User: How can a binder grip a surface where greasy side chains sit among positive and negative charges? That is the problem posed by this site on the twitching motility protein PilT from Halobacteria.

The target sequence is MRVVFDANGLMTPSQHNVDVFDEAERLIGGYDAVVPDAVVRELKALADKGDKDAAVGLRFAEERCEVVDTEPTHGDDAVVETAEATEGDSAVVTNDAKLKDRLLERNVPVLYLRQKNRLEAEYP

The starting minibinder is ESDEERFIRLFRNLFETPDRERFEEHLEEFGEFLEEHEELFDRLEDELAEEFGDFLVDFVLDQLFRRRGRRFRRRFRRFRRRRRRRR

This is the structural model for those sequences.
Amino acid sequence: MRVVFDANGLMTPSQHNVDVFDEAERLIGGYDAVVPDAVVRELKALADKGDKDAAVGLRFAEERCEVVDTEPTHGDDAVVETAEATEGDSAVVTNDAKLKDRLLERNVPVLYLRQKNRLEAEYP
Amino acid sequence: ESDEERFIRLFRNLFETPDRERFEEHLEEFGEFLEEHEELFDRLEDELAEEFGDFLVDFVLDQLFRRRGRRFRRRFRRFRRRRRRRR
């Protein structure tokens, strides 16, 4: 099973002191962590502007995830493409309500921050 | 700059750059500093966790363990075990 992270998902540990990687394992078991290259570029752009949460998220992308190439340049579109292009089951870590709705419509489970202290799973 | 102030600054520096090579350089500098001031981690661990969160402290410790030698891992194993129990 793969778990796809978007930018705000990777920024969650710095923003809220939540280990999103352990939380994902708690919710869905063993998985391969992936991040689209568009999301990495988004994190880098934010970090270049001084966003410390993004700099942290970039380190997590580099150290805990496999970076995958995507056609879309926008992070949300890249996440959807990655989740749908993966053979087998995928889930996505995101705190973006619009992206979450979009993923659920496409039968992709979503892991999201609840009560500022844990991830929760929502299934299609 | 005091040793306590430098300890906190070196930790903060780990996350102030998007550049991976600079991250590695800062991680090496922080690791060297810890080897010279092991007692500071005992005193300041909670302050790091208060400012940056337990997950970031654990992440940095894991990164140091992956990169540094057996002496560092032997000396700092108790900190990693203590933090794991706090989860």

Reply: It has to cover the nonpolar atoms without stranding charges away from water. The site spans the target's helical Val56, Arg59, Phe60, Glu62 and Glu63, and a loop at Asn17 to Asp19. All structures and outcomes here are computed, not measured. Each variant is compared with the reference, the best design so far.

User: Binder Asp62, in helix 4, has no steady target contact. Is D62E good or bad for binding?

Reply: Good, by prediction, so it enters the reference. Glu62 forms a salt bridge with target Arg64, probably because the extra methylene extends its reach. Meanwhile, binder Glu16 loses its bridge to target Lys52.

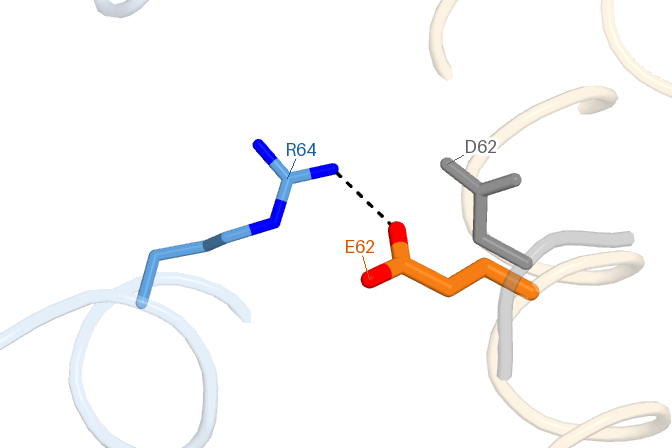
D62E beside target Arg64, with the old side chain gray, the new one orange and target residues blue. Dashes in these pictures mark polar contacts in a single prediction; the discussion ignores those that don't recur across predictions.

User: Binder Asp19, in a loop, only grazes target Arg59. Is the D19W variant an upgrade or a downgrade?

Reply: A predicted downgrade. Tryptophan also hardly reaches Arg59, and neighboring binder Arg20 loses its salt bridge to target Glu62. The bulky ring may disturb the loop while adding no useful packing.

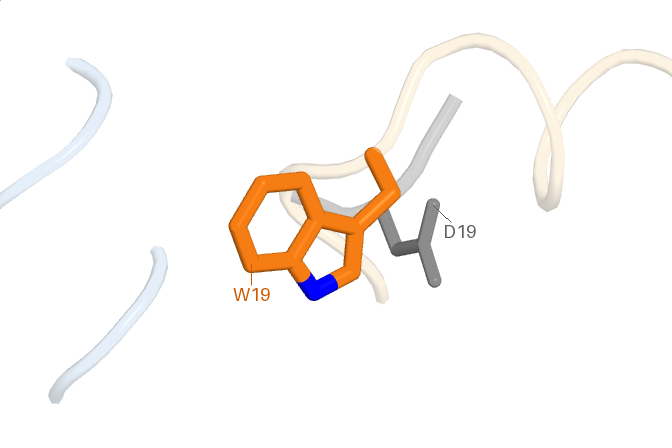
D19W, with no target residue near enough to draw.

User: Binder Phe23, in helix 2, rests against target Arg59. Is F23Q a good idea or a bad one?

Reply: A bad idea; predicted binding drops. Glutamine still touches Arg59, but binder Pro18 loses its backbone hydrogen bond to that residue. An aromatic face probably supports the arginine better than a flexible amide does.

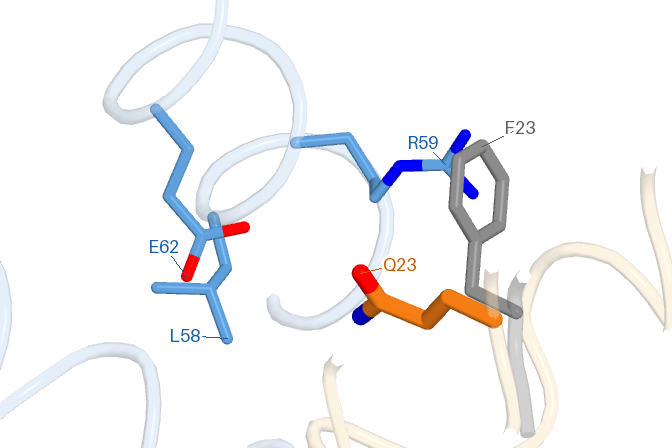
F23Q with target Leu58, Arg59 and Glu62.

User: Binder Leu56, in helix 4, packs against target Val56. Does the binder attach better after L56E?

Reply: No, it is predicted to attach far less well, and no reliable bound arrangement emerges. Pressing a carboxylate against valine would likely strip away its water with no compensating partner.

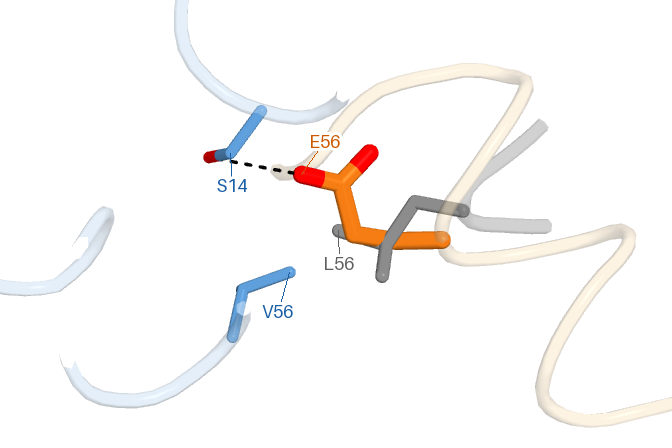
L56E with target Ser14 and Val56.

User: Binder Phe59, also in helix 4, lies against target Arg59, Phe60 and Glu63. Is F59L good or bad?

Reply: Very bad in the prediction, which cannot place the binder with confidence. Leucine is still greasy, so the position seems to need the broad, flat ring to span those three residues.

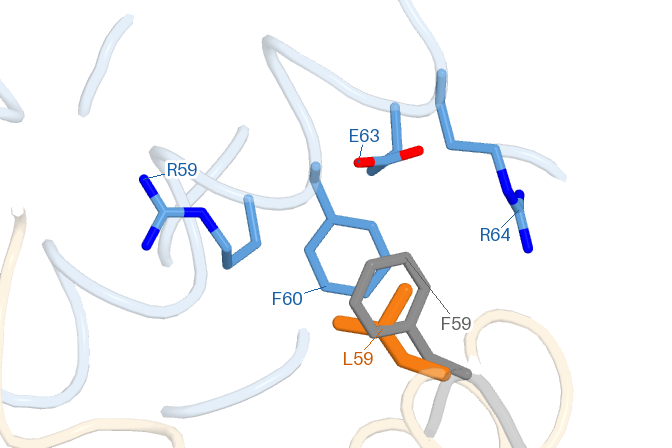
F59L with target Arg59, Phe60, Glu63 and Arg64.

User: Binder Gln63, a helical turn along, touches target Glu63. Is Q63K an upgrade or a downgrade?

Reply: A computed downgrade, even though lysine keeps the contact and adds a salt bridge to Glu63. Binder Phe15 loses its packing on target Arg59. The new bridge may add little because binder Arg20 already pairs with that glutamate.

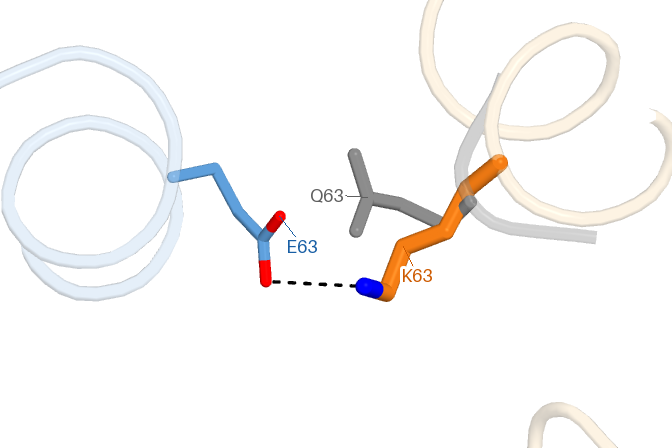
Q63K with target Glu63.

User: Back at binder Phe23, which lies on target Arg59, is F23V a good idea?

Reply: No, modelled binding falls. Valine still meets Arg59, but binder Phe15 no longer does, and binder Arg20 loses its bridge to target Glu63. Like glutamine, valine lacks the ring that arginine appears to favor.

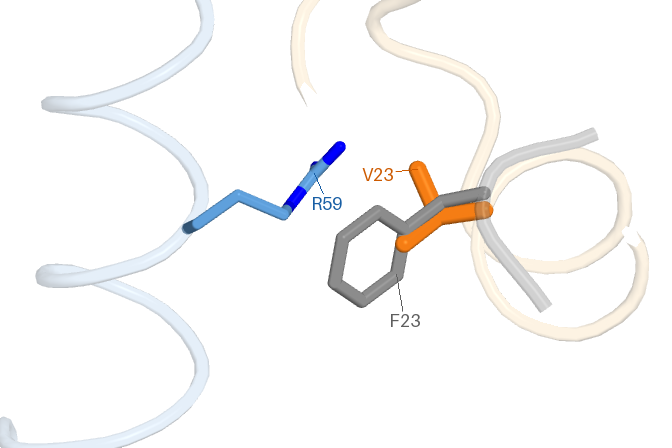
F23V with target Arg59.

User: Binder Pro18, in the loop, touches target Ala47 and Asp48, and its backbone hydrogen-bonds to target Arg59. Does P18A make the binder attach better?

Reply: Yes, it is predicted to, and the reference becomes D62E/P18A. Alanine keeps the backbone bond but gives up the packing. The contacts don't explain the gain, though removing proline's ring may let the loop settle more comfortably.

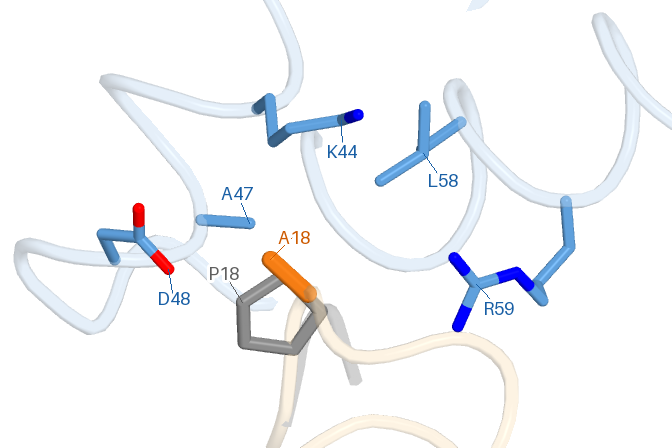
P18A with target Lys44, Ala47, Asp48, Leu58 and Arg59.

User: Binder Arg20, in helix 2, forms salt bridges with target Glu62 and Glu63 while sitting near the like charge of target Arg59. Is R20S good or bad?

Reply: Very bad for predicted binding. Serine manages only a hydrogen bond to Glu62, and binder Thr17 loses its backbone bond to Arg59. The two bridges apparently outweigh any repulsion between the arginines.

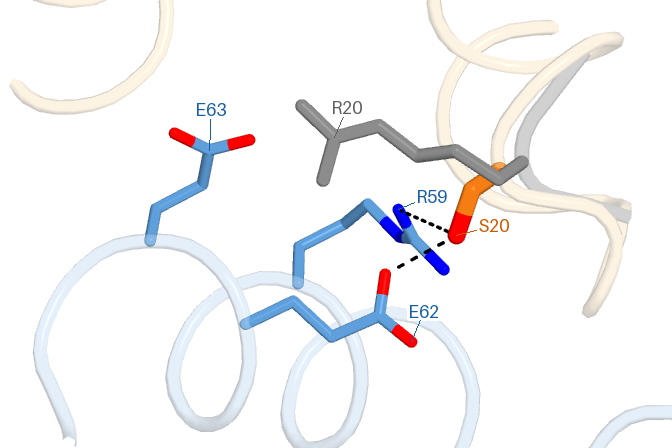
R20S with target Arg59, Glu62 and Glu63.

User: Binder Leu56 still sits against target Val56. Is L56T an upgrade or a downgrade?

Reply: A large predicted upgrade, making the reference D62E/P18A/L56T. Threonine keeps the Val56 contact, and the interface rearranges around it. Binder Ala18 gains a backbone hydrogen bond to target Asp48, while binder Glu51 and Phe52 engage target Lys52 through a backbone bond and packing, respectively. A few contacts go, including binder Thr17's bond to target Arg59. A shorter, uncharged side chain plausibly lets the binder seat more closely.

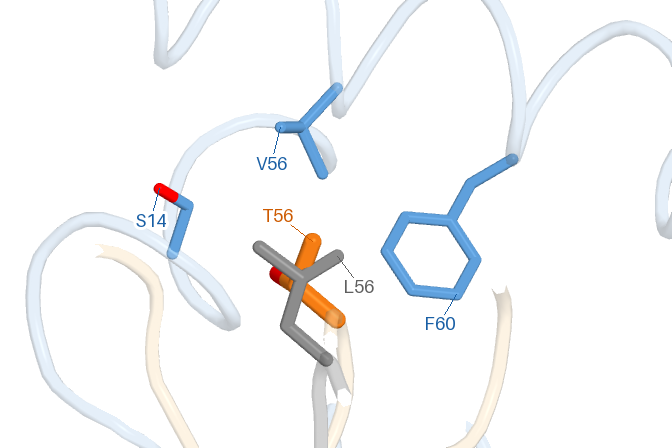
L56T with target Ser14, Val56 and Phe60.

User: With binder Phe23 still against target Arg59, is F23E a good idea or a bad one?

Reply: A bad idea; computed affinity falls sharply. Glutamate forms a salt bridge with Arg59 but lands near the negative target Glu62, and binder Ala18 loses its backbone bonds to target Asp48 and Arg59. Repulsion probably compounds the loss of the ring.

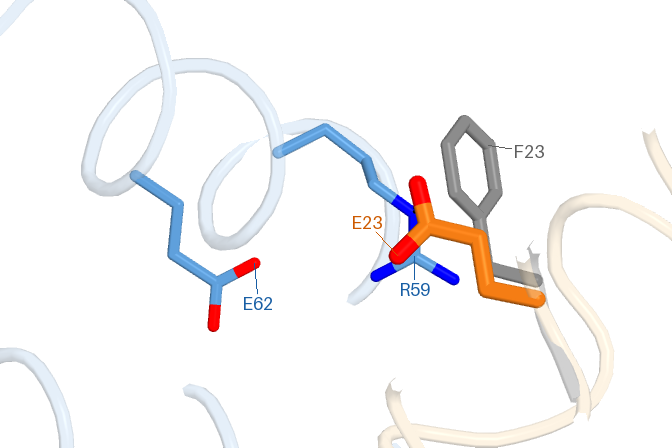
F23E with target Arg59 and Glu62.

User: Binder Thr56 now contacts target Val56. Does the binder attach better with T56Y?

Reply: No, it is expected to attach far less well. Tyrosine still touches Val56, and binder Phe15 and Glu16 pick up target Lys52. However, Phe15 leaves target Ala55, and binder Ala18 loses target Lys44 and Asp48. The ring seems too large, pushing the binder out of its seat.

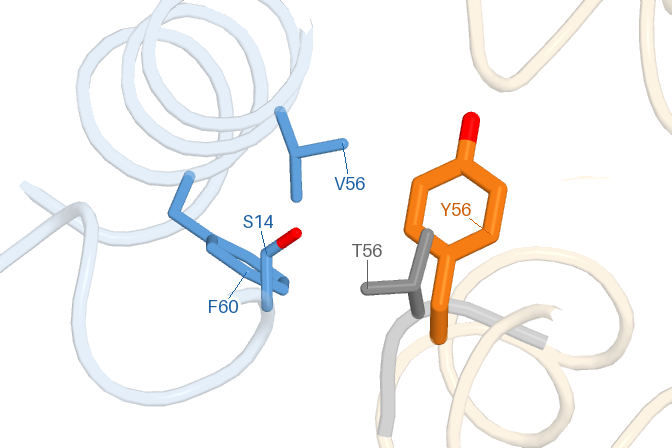
T56Y with target Ser14, Val56 and Phe60.

User: Binder Gln63 leans on target Glu63. Is Q63L good or bad?

Reply: Neither; predicted binding holds about steady, so glutamine stays. Leucine makes the same contact, although binder Ala18 loses its bond to target Asp48. That suggests the amide is dispensable when a neutral side chain of similar size replaces it.

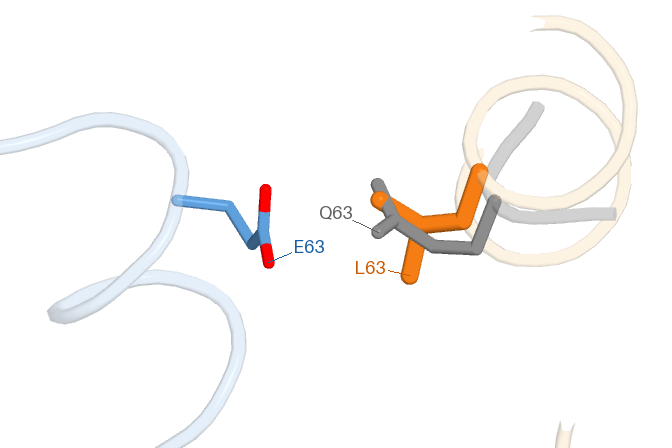
Q63L with target Glu63.

User: In the current reference, binder Arg20 bridges target Glu62 and Glu63. Is R20S an upgrade or a downgrade in this setting?

Reply: Again a large predicted downgrade. Serine hydrogen-bonds to target Arg59 and Glu62, but both bridges vanish and binder Glu24 sits close to the like-charged target Glu63. This acidic patch appears to need a long, positive partner in either background.

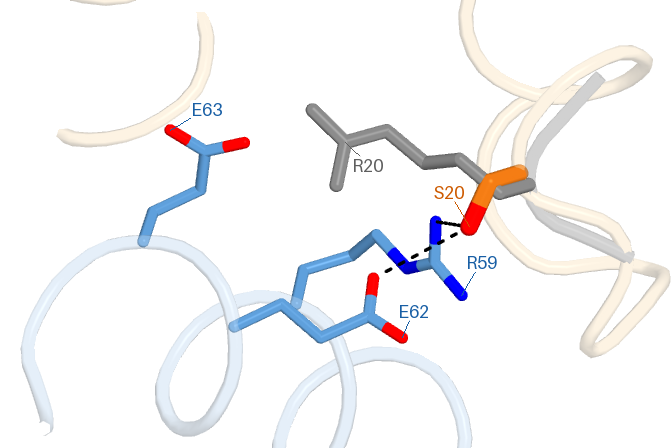
R20S with target Arg59, Glu62 and Glu63.

User: Binder Phe55, in helix 4, covers the target loop at Asn17, Val18 and Asp19. Is F55A a good idea?

Reply: No, predicted binding weakens. Alanine touches target Pro13 and Asp19 but misses Asn17 and Val18, and binder Ala18 loses its bond to target Asp48. A methyl group is probably too small to cover the loop.

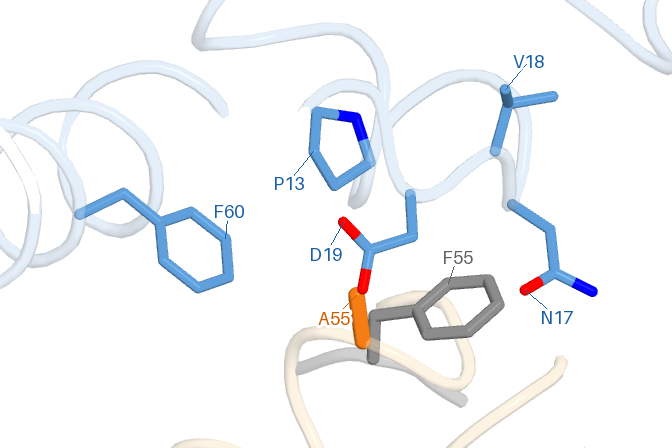
F55A with target Pro13, Asn17, Val18, Asp19 and Phe60.

User: Binder Gln63 remains against target Glu63. Does Q63W make the binder attach better?

Reply: No, it attaches less well in the prediction. Tryptophan touches the same glutamate and nothing else changes, so the contacts give no explanation. Taken with lysine and leucine, it suggests the position prefers moderate size and no charge.

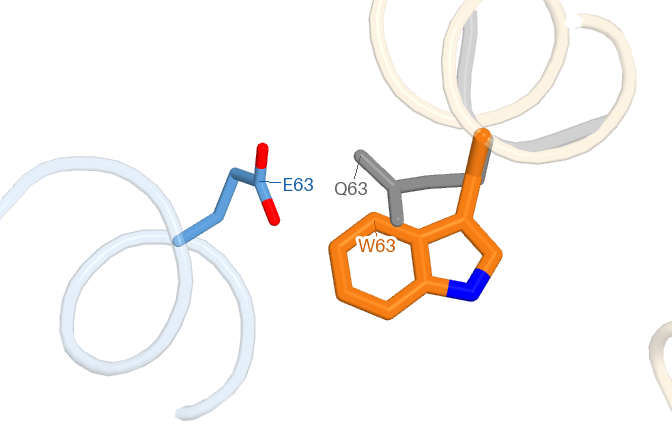
Q63W with target Glu63.

User: Which design is best overall?

Reply: D62E/P18A/L56T, with a confidently modelled interface and far better predicted binding than the start. Its sequence is ESDEERFIRLFRNLFETADRERFEEHLEEFGEFLEEHEELFDRLEDELAEEFGDFTVDFVLEQLFRRRGRRFRRRFRRFRRRRRRRR

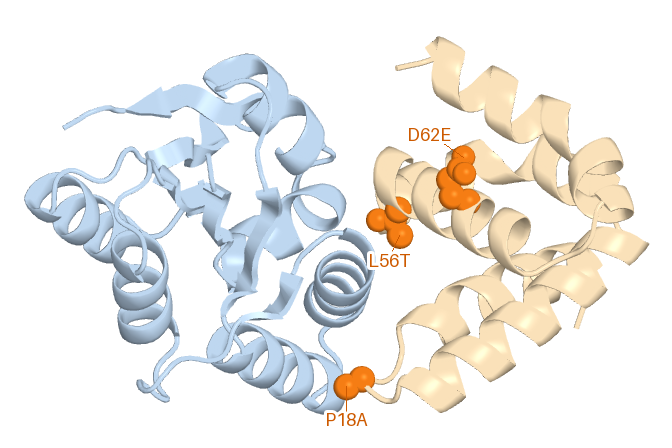
The whole final complex, with the target pale blue, the binder pale orange and side chains that differ from the start as orange spheres.

User: What does this target want from a binder?

Reply: The predictions favor aromatic rings at three binder positions: Phe59 across target Arg59, Phe60 and Glu63, Phe23 against target Arg59, and Phe55 over the target loop. They also favor arginine at binder position 20, bridging target Glu62 and Glu63, and a small, uncharged residue at binder position 56, where threonine fares best against target Val56.

Alanine is preferred to proline at binder position 18, whose backbone bonds to target Asp48 and Arg59. Glutamate is preferred to aspartate at binder position 62, although its bridge to target Arg64 does not persist in the final model. Binder position 63 accepts glutamine or leucine.

The predictions argue against removing those rings or the arginine, placing a carboxylate or large ring against target Val56, and putting tryptophan at binder position 19 or 63. A new salt bridge is not enough by itself, since F23E and Q63K each make one and still lower predicted binding.